The target is the type III secretion protein YscO from Pseudomonas japonica.

Target sequence: MQPDPRTLHQLQAARRLRVMQREKADRLHERSREALRQAQERFDLEQADYHEILERLGQHARAGARFDPAQHEQRLLAQQAAHARIEARRRDLVEAQTVQQQALAELLKCKVNQDVADKACQRIAEALRQVREHRESIDVFDSQQARRAAHGL

Starting binder: SNNEITLEDLRALRESPARLFGPGPAEEKRRRAYEKIVDEARAKAEKQGGILTSEQGAKVVALNEAAFTAGQNQ

Modelled complex:
């Protein structure tokens, strides 16, 4: 089948759409990575706060302080509240991981789609170039033969 | 040039597979098969300057899409 410049133009339009789709997926994936980093950071901060609470409980026990039931209850409530915050941040982290996984899968699909379109355009453009070069070679040869025949008398 | 499947992409796929696979021996076997194919693709990318060929990349993407479909049906 002879390559057609109209076919190349149509493939180039499709390629431009695939580029736009891949660029959008790239930006969405980048945003999802940022959201995951933030969710991880928030989780790490709540973990650090919880460990500080536990460390203070250990320091108080080693100091040999007399038992105060009201102070003990307040510390237990603070520990429970910190644990609840950790669990909330854990759920946020899992959700951010899920969104990032989905965005990555979409990006990789868009990369392949663009690559397919790029290669289709390259094949047709090269075929058109070869046909053009062959035709030009014939035309040069034909012109040279016509000039030689004209010099016959 | 931003349409090639890279070693970084393959590392990212390897880091977060947990939600694609459920519990149990059959799911663990499926997860290990997926991980083996991704790890083999990583080894190929390392030998090829950090990128996969178009055919290799398309194969990894098809595998990943199949894993997502199977995970959603569970």
């Amino acid at each position: 089948m002879q390559p057609d410049p109209r076919t190349l133009h149509q493939l180039q339009a499709a390629r431009r759409l695939r580029v736009m789709q891949r660029e959008k997926a790239d930006r969405l994936h980048e945003r999802s990575r940022e959201a995951l980093r933030q969710a991880q950071e928030r989780f790490d901060l709540e973990q650090a706060d919880y460990h500080e609470i536990l460390e203070r409980l250990g320091q108080h026990a080693r100091a040999g302080a007399r038992f105060d039931p009201a102070q003990h209850e307040q510390r237990l409530l603070a520990q429970q509240a910190a644990h609840a915050r950790i669990e909330a941040r854990r759920r946020d982290l899992v959700e951010a991981q899920t969104v990032q996984q989905q965005a990555l899968a979409e990006l990789l699909k868009c990369k392949v789609n663009q690559d397919v379109a790029d290669k289709a355009c390259q094949r047709i453009a090269e075929a058109l170039r070869q046909v053009r070069e062959h035709r030009e070679s014939i035309d040069v040869f034909d012109s040279q033969q016509a000039r030689r025949a004209a010099h016959g008398l | 040039s931003n349409n090639e499947i890279t070693l970084e992409d393959l590392r990212a796929l390897r880091e977060s597979p947990a939600r694609l696979f459920g519990p149990g021996p059959a799911e663990e076997k499926r997860r290990r098969a997926y991980e083996k194919i991704v790890d083999e693709a990583r080894a190929k990318a390392e030998k090829q300057g950090g990128i996969l060929t178009s055919e290799q990349g398309a194969k990894v993407v098809a595998l990943n899409e199949a894993a997502f479909t199977a995970g959603q049906n569970q």

Every structure and binding outcome here is computed rather than measured.

Step 1 mutates binder Ile5 to Thr and Ala12 to Leu. Ile5 rests against target Leu108, Lys111 and Val112, while Ala12 grazes target Leu104. The variant's predicted affinity sinks far below that of the starting design, which remains the template. Thr5 only brushes Leu108, and Leu12 lies against target Arg33. The binder seems to shift, picking up target Arg22 while its Val61 leaves target Val112. Lost hydrophobic packing at position 5 is a plausible cause.

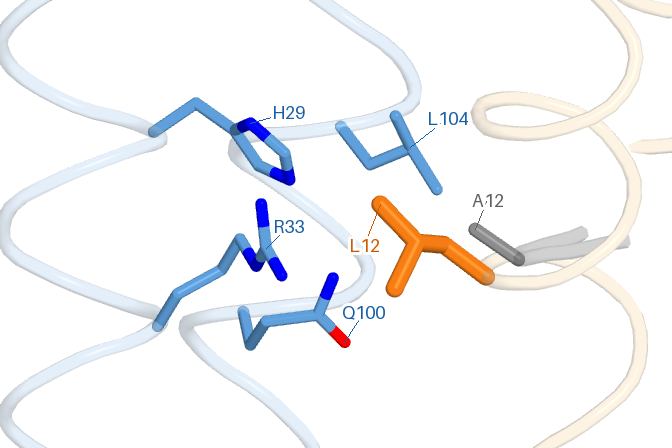
Ala12 to Leu near target Arg33 and Leu104, with the old side chain gray, the new one orange and target residues blue. In every panel, a dashed line is a polar contact in that particular model; only those that persist from model to model count as bonds in the text.

Step 2 changes Glu8 to Ile and Glu65 to Lys, which lightly touch target Arg33 and Lys109, respectively. The model estimates that this greatly diminishes binding. No reliable pose emerges. Both mutations remove a negative charge near a positive one, which may matter despite the faint contact.

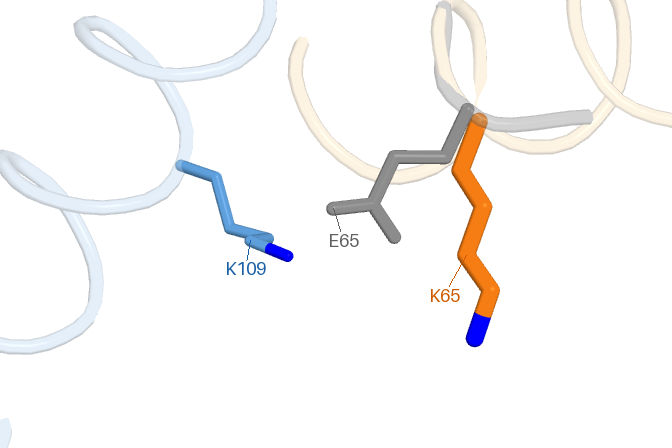
Glu65 to Lys beside target Lys109, overlaid on the template's pose.

Step 3 tries Asp9 to Leu and Ser54 to Ile. Asp9 contacts target Leu108 and forms a salt bridge with Lys111, and Ser54 hydrogen-bonds to target Asp115 and Lys119. In a word, the prediction is worse, and by a lot. The model cannot place the binder with confidence, probably because hydrocarbon side chains cannot satisfy these charged partners.

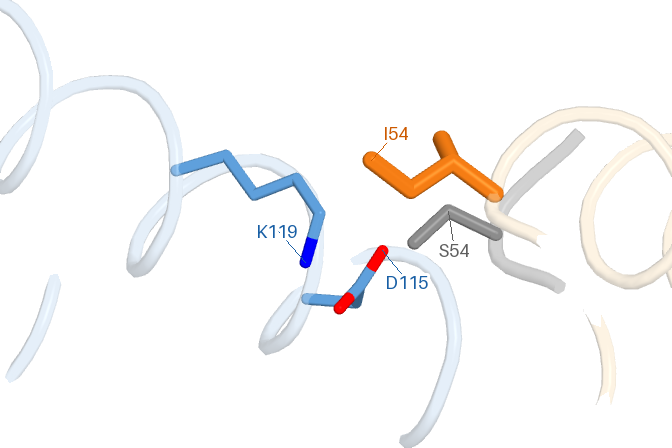
Ser54 to Ile near target Asp115 and Lys119, overlaid on the template's pose.

Step 4 takes Ile5 to Ser and Glu8 to Leu. Ile5 covers target Leu108, Lys111 and Val112, and Glu8 skims target Arg33. Predicted binding strength shrinks sharply. The pose becomes uncertain. As in step 1, a smaller, polar residue at position 5 likely leaves that patch poorly covered, though losing Glu8 could contribute.

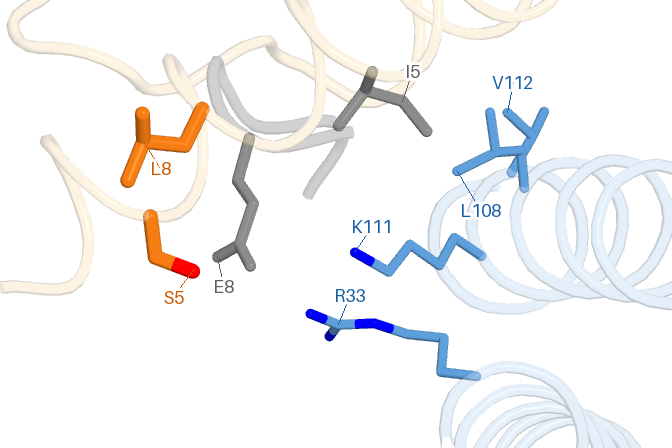
Ile5 to Ser and Glu8 to Leu with target Arg33, Leu108, Lys111 and Val112, overlaid on the template's pose.

Step 5 mutates Asn3 to Ala and Phe68 to Leu. Asn3 sits against target Gln114 and Asp115 and hydrogen-bonds to Asp118, while Phe68 lies across target Gln101, Gln102 and Ala105. Affinity probably rises above the template's, so both mutations carry forward. Ala3 keeps Gln114 and Asp115 but drops the hydrogen bond, and Leu68 keeps only Gln101. The contacts don't explain the gain, and neither mutation can be credited alone.

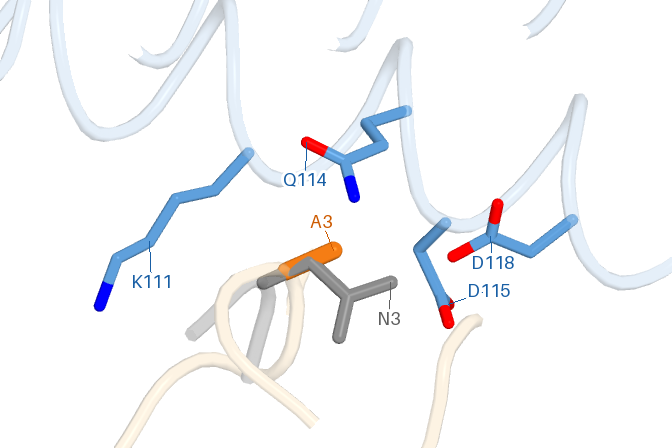
Asn3 to Ala among target Lys111, Gln114, Asp115 and Asp118.

Step 6 changes Leu13 to Arg and Val61 to Ala. Leu13 meets target Leu104 and Leu108, and Val61 meets target Leu108, Lys109 and Val112. The model estimates a large loss of binding. It finds no convincing complex. Adding a charge on one side of Leu108 and removing bulk on the other probably disrupts the hydrophobic center of the interface.

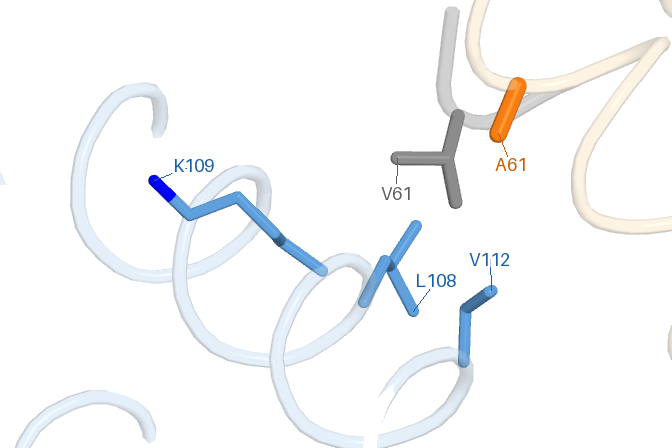
Val61 to Ala facing target Leu108, Lys109 and Val112, overlaid on the template's pose.

Step 7 pairs Glu4 to Pro with Asp9 to Leu. Both old residues engage target Lys111, Glu4 by a backbone hydrogen bond and Asp9 by its salt bridge. The computed verdict is much worse. No dependable pose is found. Leucine cannot form the salt bridge, and proline restricts the loop's backbone, so Lys111 may lose both partners.

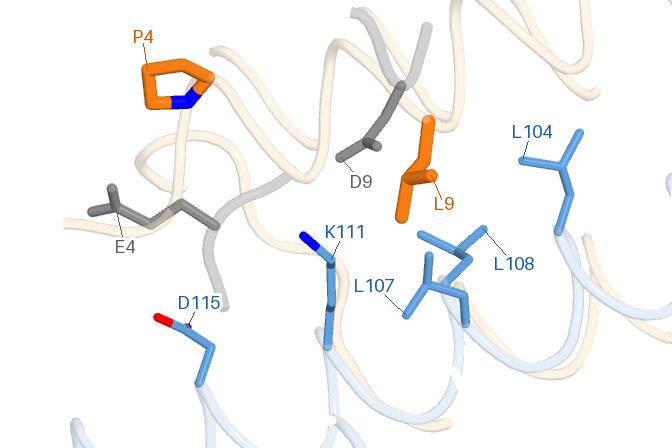
Asp9 to Leu and Glu4 to Pro near target Leu108, Lys111 and Asp115.

Step 8 tries Ile5 to Leu and Leu20 to Met. Ile5 sits on target Leu108, Lys111 and Val112, and Leu20 on target Gln101. Predicted binding strength grows, and this variant becomes the template. Both new side chains keep the same partners, while binder Ser1 now hydrogen-bonds to target Asp115 and Asp118. Leucine preserves hydrophobic bulk and may seat the N-terminal loop better, but Met20 could also be responsible.

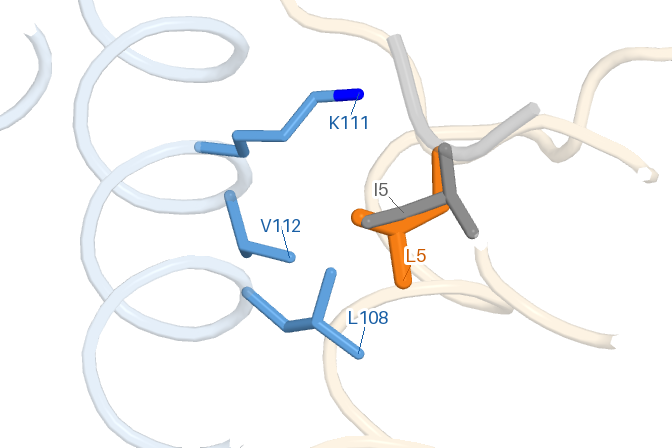
Ile5 to Leu against target Leu108, Lys111 and Val112.

Step 9 takes Asn2 to Ser and Leu13 to Ala. Asn2 hydrogen-bonds to target Gln114, and Leu13 leans on target Leu104 and Leu108. Affinity probably falls below the template's. Both shorter side chains now only graze their partners. Binder Pro17 loses target Gln97 and Gln101, although binder Ser16 and Arg19 pick up Gln101. The new residues seem too short to maintain the original fit.

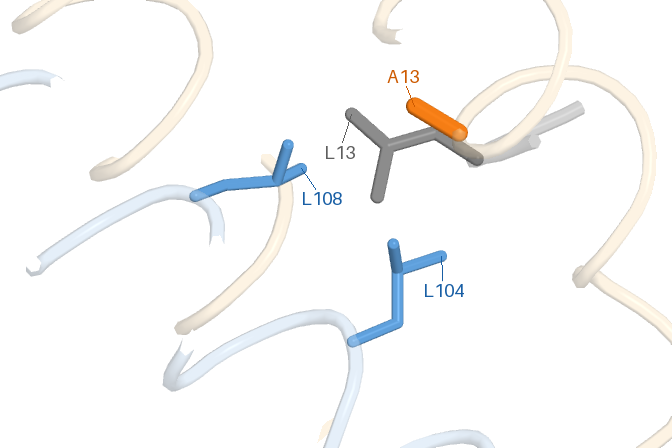
Leu13 to Ala opposite target Leu104 and Leu108.

Step 10 mutates Ser16 to Arg and Ala58 to Gly. Ser16 just reaches target Gln100, Gln101 and Leu104, and Ala58 just reaches target Val112. By the model's estimate, binding drops steeply. The binder has no well-defined placement. Such light contacts explain little, but arginine may crowd the loop and glycine may loosen the binder's third helix.

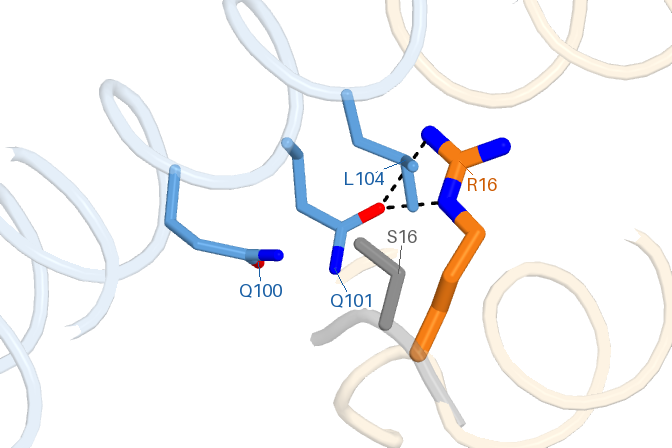
Ser16 to Arg near target Gln100, Gln101 and Leu104.

Step 11 changes Ala3 to Lys and Ala58 to Ser. Ala3 nestles against target Lys111, Gln114 and Asp115, and Ala58 brushes target Val112. Summed up, the prediction is far worse. No trustworthy pose results. Lysine might be too long for this spot or be repelled by Lys111, while serine brings a polar group toward a hydrophobic neighbor.

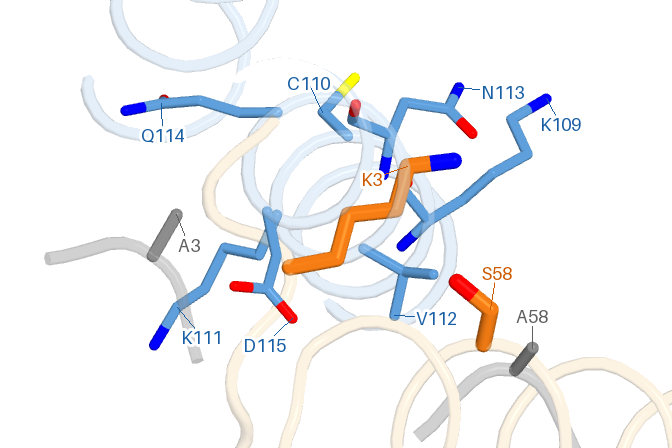
Ala3 to Lys and Ala58 to Ser near target Lys111, Val112, Gln114 and Asp115, overlaid on the template's pose.

Step 12 tries Glu4 to Leu and Asp9 to Ser. In the current template, Glu4 forms a salt bridge with target Lys119 despite lying close to Asp115, and Asp9 pairs with target Lys111. Expected binding strength shrinks drastically. The model settles on no clear arrangement, likely because both salt bridges are removed. Asp9 has now been replaced by a hydrophobic and a polar residue with similar results, which suggests that its charge matters.

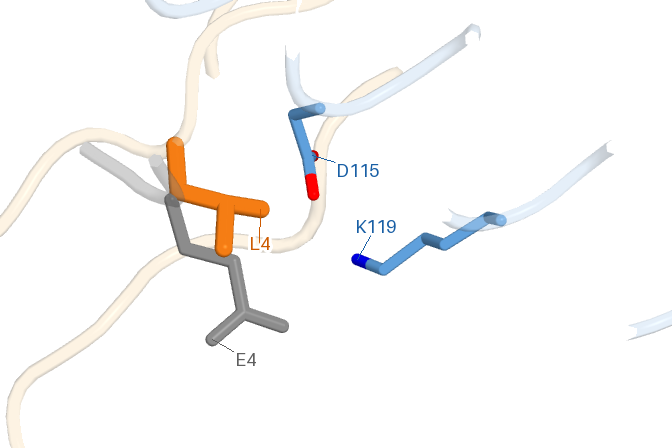
Glu4 to Leu near target Asp115 and Lys119, overlaid on the template's pose.

Step 13 takes Glu4 to Lys and Glu65 to Phe. Glu4 pairs with target Lys119, and Glu65 lies at the edge of target Lys109. Affinity probably ends up far below the template's. Lys4 forms a salt bridge with target Asp115 but sits near the like-charged Lys119, and Phe65 finds no stable partner. Binder Ser1 also loses target Asp115 and Asp118. The new salt bridge apparently cannot make up for what is lost.

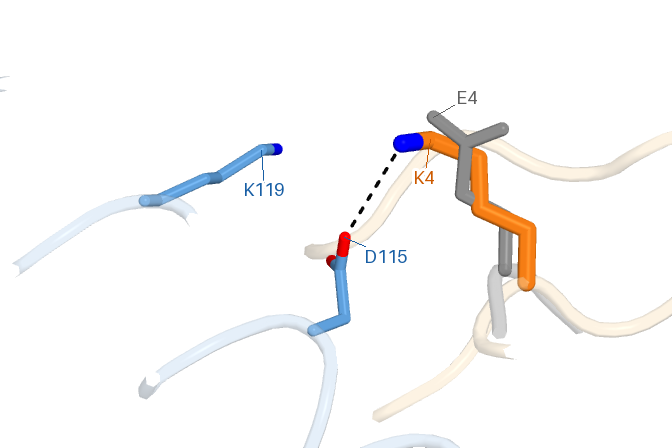
Glu4 to Lys with target Asp115 and Lys119.

Step 14 mutates Ala18 to Gly and Ala58 to Phe. These alanines make only glancing contact with target Gln101 and Val112, respectively. The model estimates greatly diminished binding. It cannot dock the variant reliably. A phenyl ring may not fit at position 58, and glycine may make the loop at position 18 too flexible.

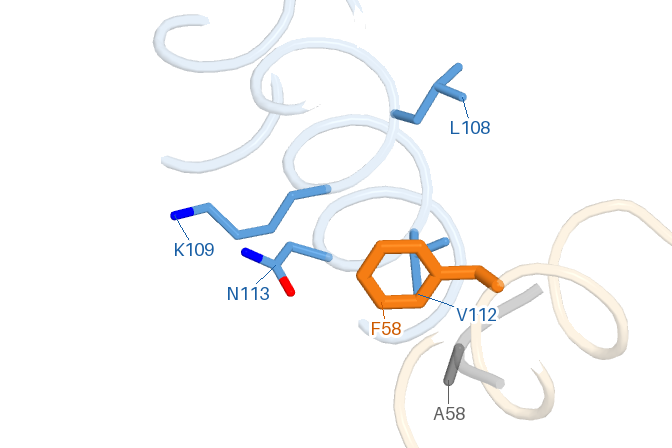
Ala58 to Phe near target Leu108, Lys109, Val112 and Asn113, overlaid on the template's pose.

Step 15 changes Ala3 to Leu and Ser54 to Glu. Ala3 contacts target Lys111, Gln114 and Asp115, and Ser54 hydrogen-bonds to target Asp115 and Lys119. The short version of the prediction is much worse. The complex is left unresolved. Leucine may be too bulky, and glutamate may repel Asp115, whereas a small hydroxyl can serve both an acid and a base.

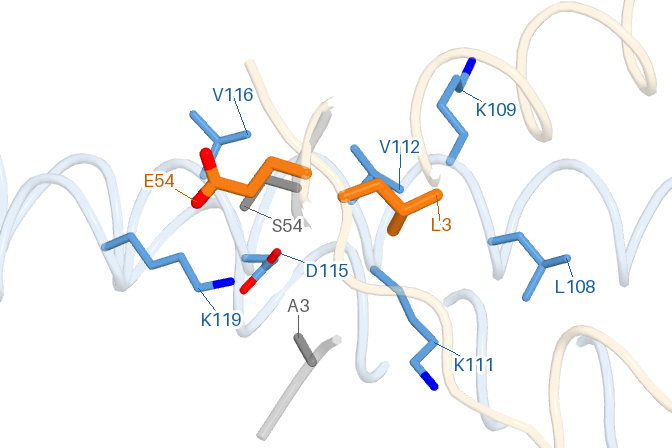
Ala3 to Leu and Ser54 to Glu near target Lys111, Asp115 and Lys119, overlaid on the template's pose.

Step 16 combines Glu4 to Leu with Ala58 to Gly. Glu4 holds the salt bridge to target Lys119, and Ala58 grazes target Val112. Modelled binding strength falls heavily. Leu4 only skims target Lys111 and Asp115, and binder Ser1 loses its hydrogen bonds to target Asp115 and Asp118. Gly58 still grazes Val112, so the visible damage is in the N-terminal loop. That hints that Glu4 helps position the loop, though glycine may share the blame.

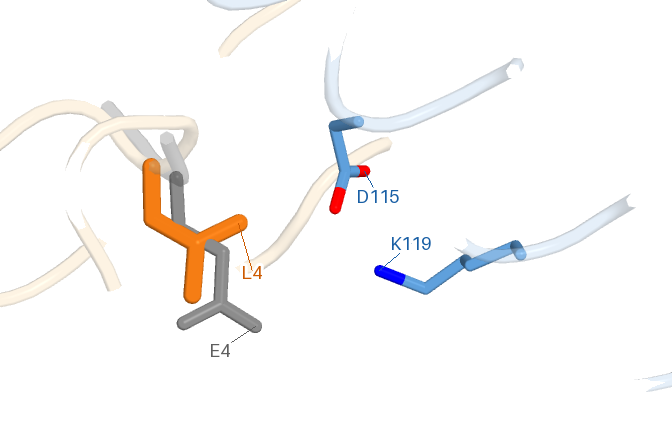
Glu4 to Leu beside target Asp115 and Lys119.

The best design overall is the template from step 8, which carries Asn3 to Ala, Ile5 to Leu, Leu20 to Met and Phe68 to Leu. It has a confidently modelled interface and is predicted to bind better than the start.

Final binder: SNAELTLEDLRALRESPARMFGPGPAEEKRRRAYEKIVDEARAKAEKQGGILTSEQGAKVVALNEAALTAGQNQ

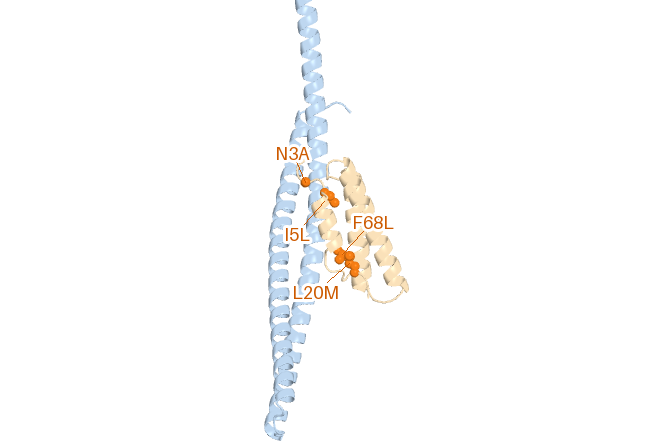
The final complex, with the target pale blue, the binder pale orange and side chains that differ from the start as orange spheres.

Every step changes a pair of residues, so preferences at single positions are inferences. The predictions favor covering the target's helical stripe of Leu104, Leu108 and Val112 with medium-sized aliphatic side chains, here binder Leu5, Leu13 and Val61. At one end of that stripe, binder Pro17, Met20 and Leu68 gather around target Gln101.

Toward the other end, the predictions favor matched polar partners. Binder Asp9 pairs with target Lys111, and binder Glu4 with target Lys119. Binder Ser54 bridges target Asp115 and Lys119, while binder Ser1 and Asn2 supply hydrogen bonds to target Asp115, Asp118 and Gln114. Alanine does best among the residues tried at binder positions 3 and 58.

The predictions argue against shrinking the hydrophobic anchors or making them polar, removing the acids at binder positions 4 and 9, and enlarging positions 3, 54 or 58. Even lightly touching residues such as binder Glu8, Ser16 and Glu65 deserve caution, since every variant that changes them is predicted to bind far worse.